# Nanobody recognition of a Nocardia DUF3263 protein

The target is a DUF3263 domain-containing protein from Nocardia, possibly a single domain of it: MNYDSSWVRSSMSQLGFLQSARSIDAELGPLIDFAIRWAPFGGADCGDLLISFGVGRRSFVEMVHAGLRPRRTDNQQVRWLKRRLLDALASAWHVDTAASPGSVR

The starting binder is a nanobody (VHH): ELQLVESGGGLVQAGGSLTVSCAASGFTVSSYNMGWSRQAPGKERELVAAINYGGIILYADTVKGRFTISRDNAKNTLYLQMNSLKPEDTAMYYCAKLSTGGGGGGSYWGQGTQVTVSG

Backbone model:
Amino acid sequence: MNYDSSWVRSSMSQLGFLQSARSIDAELGPLIDFAIRWAPFGGADCGDLLISFGVGRRSFVEMVHAGLRPRRTDNQQVRWLKRRLLDALASAWHVDTAASPGSVR
Amino acid sequence: ELQLVESGGGLVQAGGSLTVSCAASGFTVSSYNMGWSRQAPGKERELVAAINYGGIILYADTVKGRFTISRDNAKNTLYLQMNSLKPEDTAMYYCAKLSTGGGGGGSYWGQGTQVTVSG
């Protein structure tokens, strides 16, 4: 996956669409925004996350994943975009999605 | 032999400007994620600006609009132009070769250059 300027711009547009569709809790938008901006760097370190959000890296990633979890009311396009962002961010931040609760590390 | 040598720090009045530099040797700065971190006494180290190998730039919110990261590939040098300085910008500033994994351990840092903002 290449996390270049084009990917960042596209992902920010997708986040904007999800927010305008009211599919993401307003409080979690800033966390997802931050996660997208840091994806080209492989994510932010724990120090930056503590300063910005008062949480460690693991908690931050869990909050981003929770914010992108599909809701019952989501249509198929919204669900697809949430899954696509979730997978891309999990890869960029070097976090296995739901299938790796400590089996690798 | 990898080396990062920071310079250009000093004492400056609030509202002033300062540019710090980082001369790199042993590797090509444009091929890596590079950044500037700072640490004030009694505080955690914080990344304030980063540029990835592809030229994507990111700033911490506390410095956005005031600081500018840049690199001169011909001189193999990283810069941080700091404008509208505030006393809370007082810190030791470190140049860093950032790990590709965003926290996977092995970032390499220079010795730092002190920036002190009075007033």
């Amino acid at each position: 996956m290449n996390y270049d300027s084009s990917w960042v711009r596209s992902s920010m547009s997708q986040l904007g669409f999800l927010q305008s569709a009211r599919s993401i809790d307003a409080e979690l938008g800033p966390l997802i925004d931050f996660a997208i901006r840091w994806a080209p760097f492989g994510g932010a370190d724990c120090g930056d996350l503590l300063i910005s959000f008062g949480v460690g890296r693991r908690s931050f990633v869990e909050m981003v994943h929770a914010g992108l979890r599909p809701r019952r009311t989501d249509n198929q396009q919204v669900r697809w975009l949430k899954r696509r962002l979730l997978d891309a961010l999990a890869s960029a931040w070097h976090v296995d999605t739901a299938a790796s609760p400590g089996s690798v590390r | 032999e990898l080396q990062l040598v920071e310079s250009g720090g000093g004492l400056v009045q609030a509202g002033g400007s300062l540019t710090v530099s980082c001369a790199a040797s042993g590797f090509t700065v444009s091929s890596y994620n590079m950044g500037w971190s700072r640490q004030a006494p009694g505080k955690e180290r914080e990344l304030v600006a980063a540029i990835n190998y592809g030229g994507i730039i990111l700033y911490a919110d506390t410095v956005k609009g005031r600081f500018t990261i840049s690199r001169d590939n011909a001189k193999n040098t990283l810069y941080l132009q700091m404008n509208s300085l505030k006393p809370e910008d007082t810190a030791m500033y470190y140049c860093a070769k950032l790990s590709t994994g965003g926290g996977g351990g092995g970032s390499y840092w220079g010795q730092g250059t002190q920036v002190t903002v009075s007033g």

The site comprises target residues Ser5, Arg37, Trp38, Pro40, Phe41, Gly47, Asp48, Ile51 and Arg57 in helices, and Asp4, Gly42, Ala44, Asp45 and His94 in loops. Numbering runs sequentially along each chain and follows no antibody scheme. All structures and binding outcomes described here are computed predictions, not measurements.

Each candidate is made from, and compared with, the parent sequence, meaning the best design so far. The first parent is the starting nanobody, which cannot be placed on the target with confidence.

## CDR2 and CDR3

The first candidate carries N52W in CDR2 and is predicted to bind worse. A small polar amide gives way to a bulky indole, but neither version has a reliable pose, so contacts cannot explain the loss.

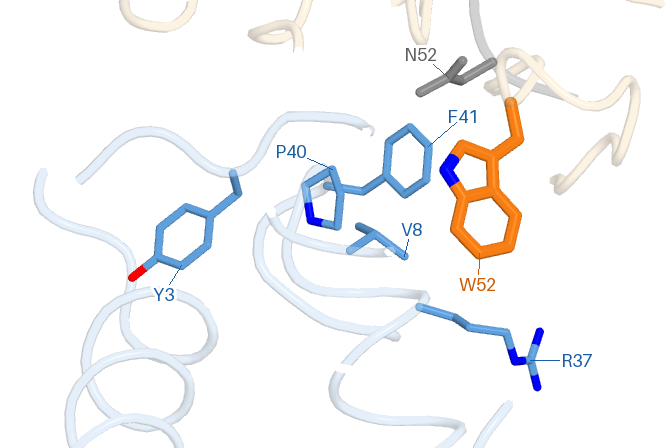
N52W, with the old side chain gray, the new one orange, and target residues including Arg37, Pro40 and Phe41 blue. Only one of the repeated predictions is pictured each time, with dashes for its possible hydrogen bonds; the text goes by what most predictions agree on, which may be fewer bonds.

Pairing I56S with L58W in CDR2 gives a predicted loss. One edit removes hydrophobic bulk while the other adds it. The binder's placement remains uncertain, and their effects cannot be separated.

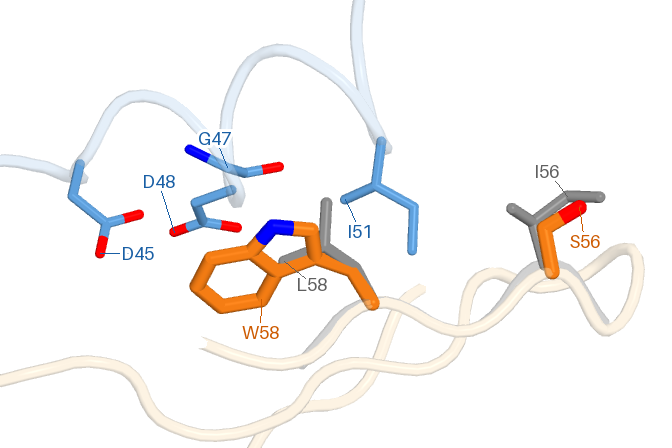
I56S and L58W with target Asp45, Gly47, Asp48 and Ile51, the old binder laid onto the new pose.

I51Q, also in CDR2, is predicted to leave binding about the same. The polar replacement appears harmless, but it yields no dependable pose and is not kept.

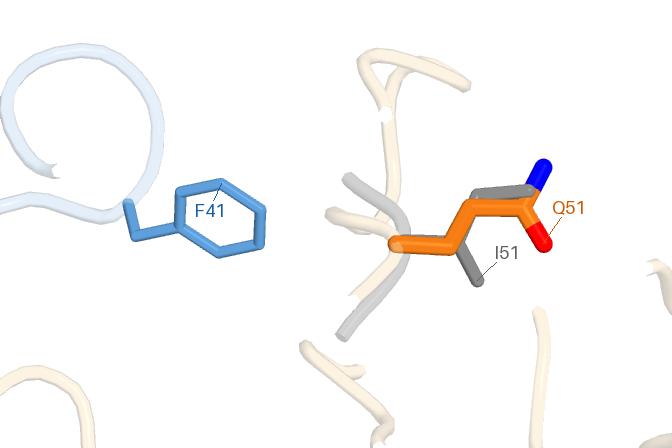
I51Q with target Phe41.

With L58V, the nanobody is expected to be a weaker binder. Valine remains hydrophobic but is shorter and branches nearer the backbone. Reach or shape may therefore matter here, although no trustworthy pose is available to confirm it.

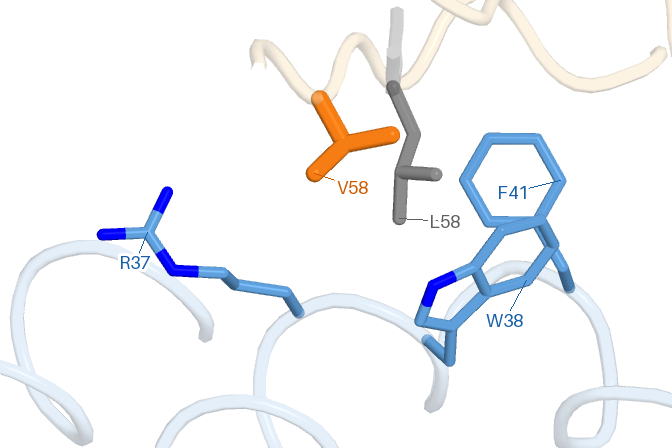
L58V with target Arg37, Trp38 and Phe41.

A50S, at the start of CDR2, is predicted to impair binding. The added hydroxyl may be unwelcome at a position suited to a nonpolar group, but the contacts are unresolved both before and after.

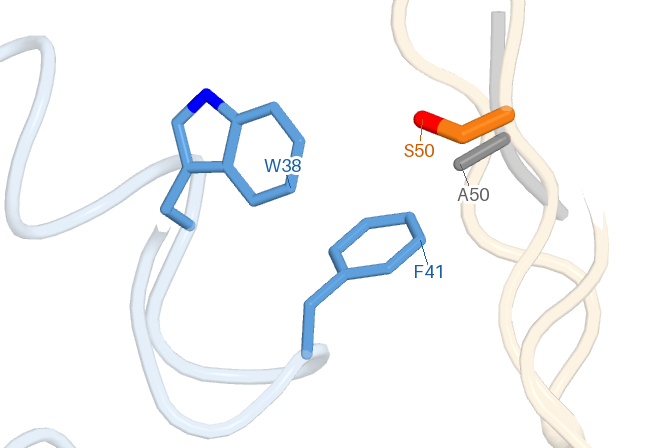
A50S with target Trp38 and Phe41.

Combining L58V with the CDR3 edit G101L is predicted to be harmful, and the pose stays unsettled. L58V is unfavorable alone, so the result shows only that leucine at binder position 101 does not rescue it.

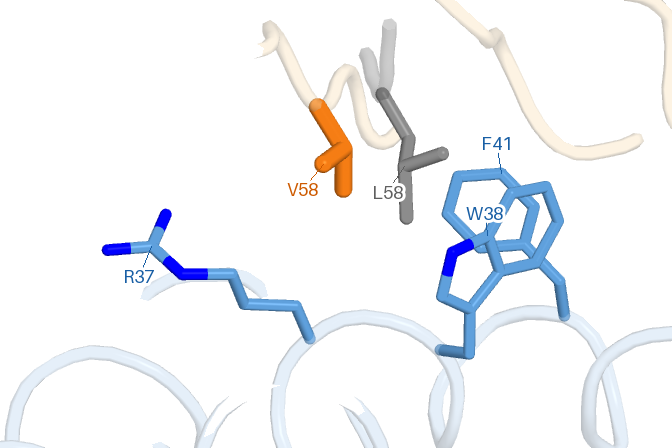
L58V in the paired candidate, with target Arg37, Trp38 and Phe41.

I57T in CDR2 brings a predicted gain and enters the parent sequence. The nanobody now takes a definable pose, in which its Thr57 only grazes target Phe41. So faint a contact hardly explains the gain. Threonine keeps isoleucine's branching while adding polarity, which may suit a position at the edge of the interface.

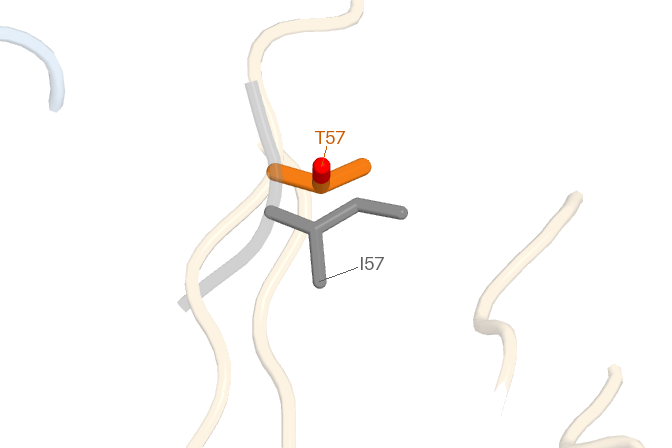
I57T, with no target residue near enough to be drawn.

L98F in CDR3 is predicted to bind far worse. The binder's Leu98 has no persistent contact with the target, yet phenylalanine leaves the pose uncertain. The larger ring may disturb how the base of the loop is arranged.

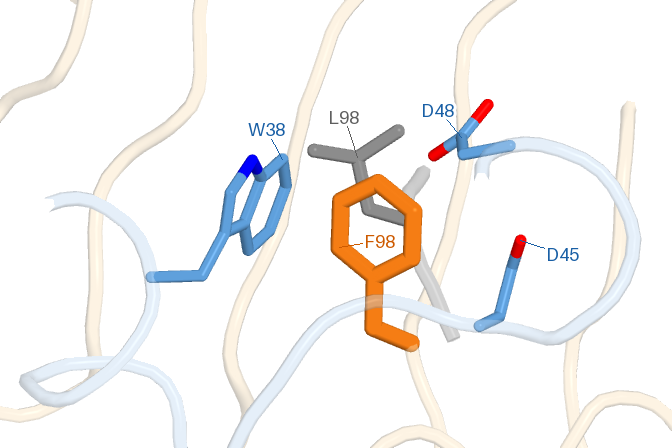
L98F with target Trp38, Asp45 and Asp48.

For I56R in CDR2, the outcome is a large predicted loss. The binder's Ile56 rests against target Asp4 and Pro40, whereas the arginine variant cannot be placed reliably. Although a nearby aspartate might seem to invite a positive charge, compact hydrophobic contact with the proline ring appears to matter more.

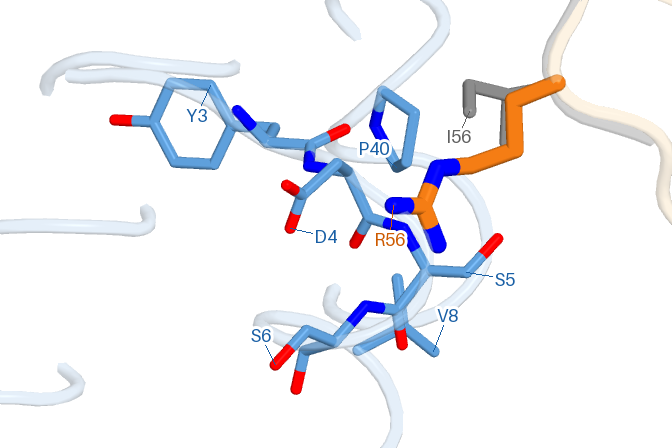
I56R laid onto the earlier pose, with target residues including Asp4, Ser5 and Pro40.

## The loops and the surface around target Arg37 and Arg57

Together, Y59W in CDR2 and G102L in CDR3 are predicted to improve binding, and both are carried forward. The binder's Tyr59 has no stable target contact, while Trp59 makes a backbone hydrogen bond to target Arg37. Its Gly102 only brushes target Arg57, while Leu102 lies against both Arg57 and His94, plausibly offering nonpolar surface to the arginine's aliphatic stem and the histidine ring.

Elsewhere, binder Arg45 gains a salt bridge with target Asp48 and contact with target Ile51, and binder Thr100 settles against target Gly42. Neither edit is tested alone, so the credit belongs to the pair.

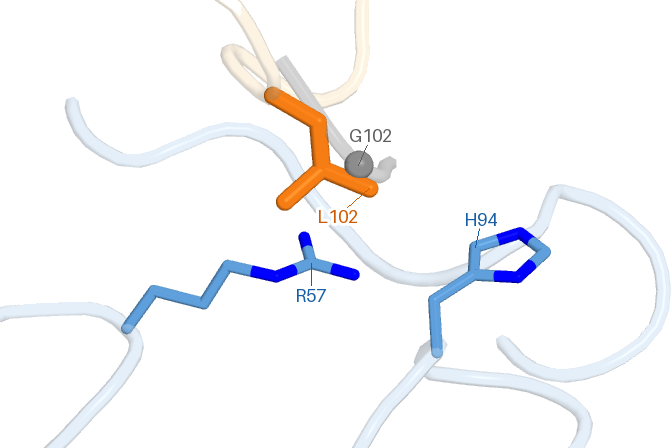
G102L with target Arg57 and His94.

T100Q in CDR3 is expected to make a much weaker binder. Thr100 contacts target Gly42 and forms a backbone hydrogen bond to target Arg57; glutamine keeps neither and merely skims target Phe41. Binder Arg45 also loses its contacts with target Asp48 and Ile51. A short, branched side chain may hold the loop close in a way that the longer, flexible glutamine cannot.

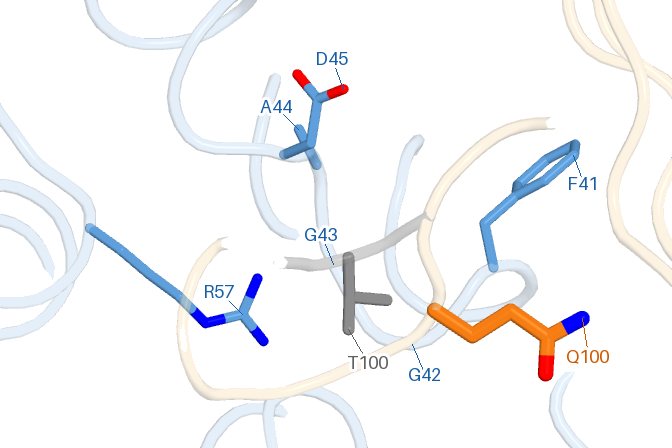
T100Q with target residues including Phe41, Gly42 and Arg57.

The candidate with Y53K in CDR2 is predicted to bind better and becomes the parent sequence. Neither tyrosine nor lysine engages the target consistently, and binder Arg45 loses its contact with target Ile51. The contacts do not account for this gain.

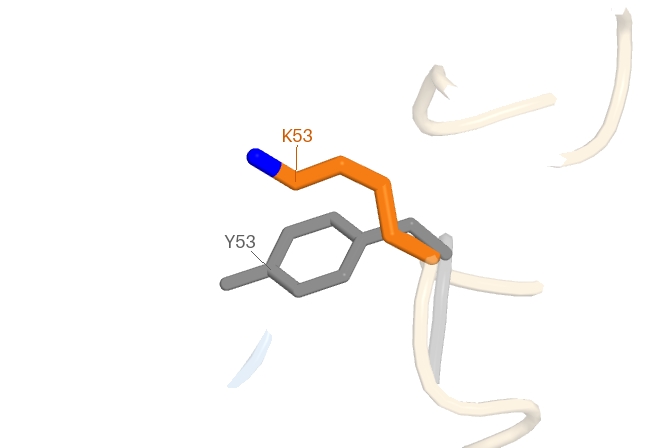
Y53K, with no target residue close enough to appear.

## The surface around target Phe41 and Asp45

N33Y in CDR1 is predicted to impair binding severely. The binder's Asn33 sits against target Phe41 and hydrogen-bonds to its backbone; with tyrosine, the pose is no longer dependable. The phenol ring is probably too large to reproduce the amide's close polar contact.

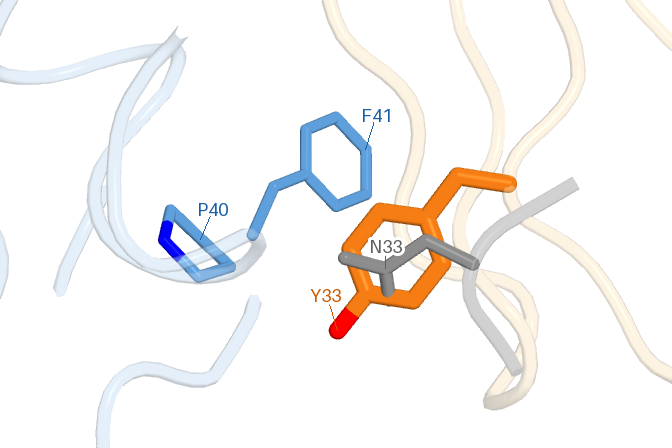
N33Y with target Pro40 and Phe41.

A50V and I56Y, both in CDR2, produce a large predicted loss. Binder Ala50 contacts target Phe41, and valine reaches Trp38 as well. Binder Ile56 lies against target Asp4, Ser5 and Pro40, whereas tyrosine meets Ser5, Val8, Pro40 and Phe41 and hydrogen-bonds to the backbone of Arg37.

These local additions come with a shifted pose, which lacks the salt bridge from binder Asp61 to target Arg37 and the backbone hydrogen bond from binder Thr100 to target Arg57. The extra bulk may push the nanobody off these anchors, though neither edit can be blamed individually.

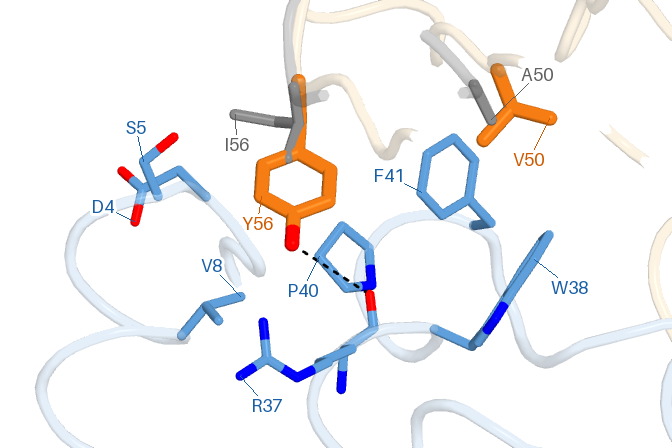
A50V and I56Y with target residues including Ser5, Arg37, Trp38, Pro40 and Phe41.

The CDR2 pair N52F and T57V is predicted to bind far worse. In the parent sequence, Asn52 hydrogen-bonds to the backbone of target Pro40 and rests on Phe41, which binder Thr57 touches lightly. Both edits remove polar groups, and no reliable pose remains. Losing the amide is a plausible cause, consistent with N52W, but valine also undoes the polarity introduced by I57T.

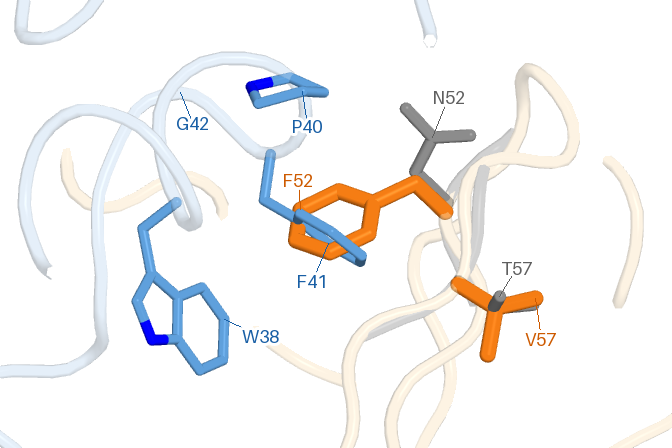
N52F and T57V laid onto the earlier pose, with target Trp38, Pro40, Phe41 and Gly42.

S107Y in CDR3 is predicted to be very harmful. Binder Ser107 hydrogen-bonds to target Asp45, whereas tyrosine finds no lasting partner, and binder Leu102 also parts from target His94. Both side chains carry a hydroxyl, but tyrosine probably holds it too far out to meet the carboxylate.

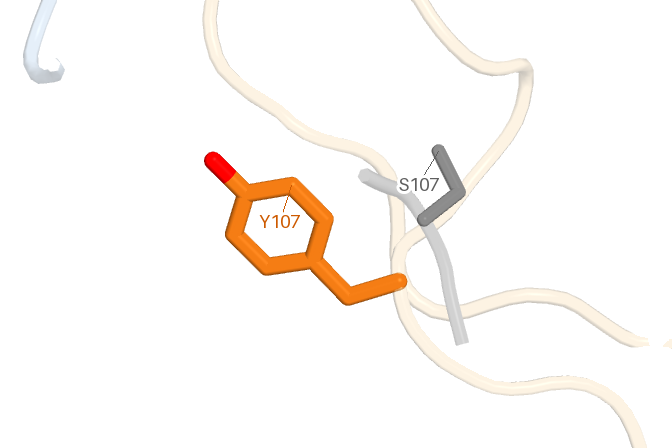
S107Y, with the old binder laid onto the new pose and no target residue near enough to be drawn.

With L58P in CDR2, the candidate is expected to be a far weaker binder. Leu58 nestles against target Arg37, Trp38 and Phe41, while the proline variant has no well-defined placement. Proline may distort the backbone, and, like valine earlier, it probably lacks the reach to cover this aromatic patch.

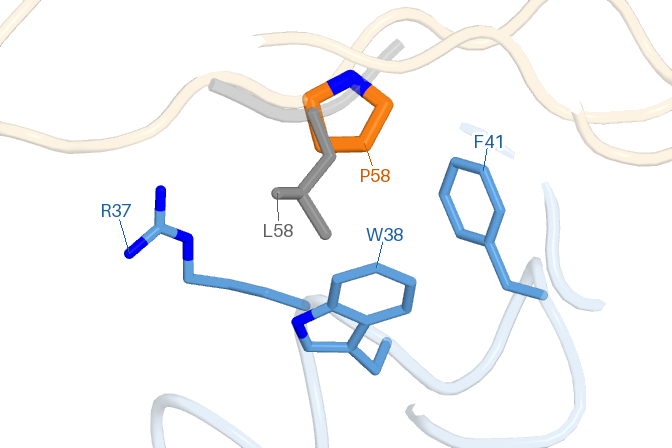
L58P laid onto the earlier pose, with target Arg37, Trp38 and Phe41.

## The interface as a whole

The best design carries Y53K, I57T, Y59W and G102L: ELQLVESGGGLVQAGGSLTVSCAASGFTVSSYNMGWSRQAPGKERELVAAINKGGITLWADTVKGRFTISRDNAKNTLYLQMNSLKPEDTAMYYCAKLSTGLGGGGSYWGQGTQVTVSG

It is predicted to bind far better than the starting nanobody, with moderate confidence in the modelled interface.

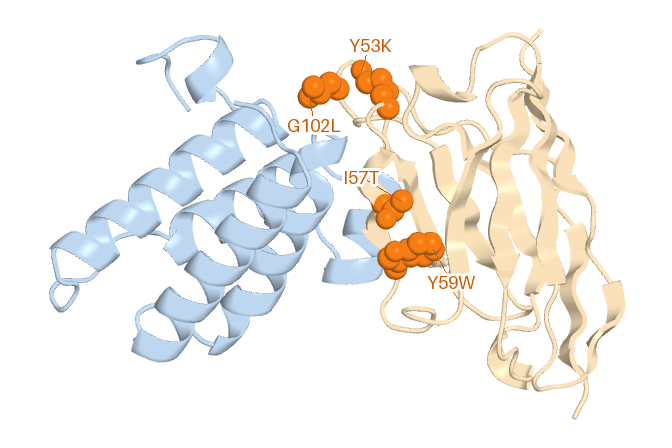
The final complex, with the target pale blue, the binder pale orange, and the side chains from Y53K, I57T, Y59W and G102L as orange spheres.

The predictions favor a binder that surrounds target Trp38, Pro40 and Phe41 with modestly sized side chains. On the nanobody, Asn33 and Asn52 supply amides for the target backbone, while Leu47, Ala50, Ile56 and Leu58 supply nonpolar surface. Around this center, binder Asp61 and the backbone of Trp59 hold target Arg37, and framework Glu44 lies against target Ile51.

In CDR3, the favored arrangement is a compact Thr100 at target Arg57, a hydrophobic Leu102 against target Arg57 and His94, and a short hydroxyl at position 107 for target Asp45. Leu102 is supported only jointly with Trp59. Binder Thr57 and Lys53 are also preferred, despite making little or no contact.

The predictions disfavor aromatic replacements at binder positions 33, 52, 98 and 107, serine at 50, arginine at 56, valine or proline at 58, and glutamine at 100. They also argue against enlarging positions 50 and 56 together, where new local contacts come at the expense of polar anchors elsewhere.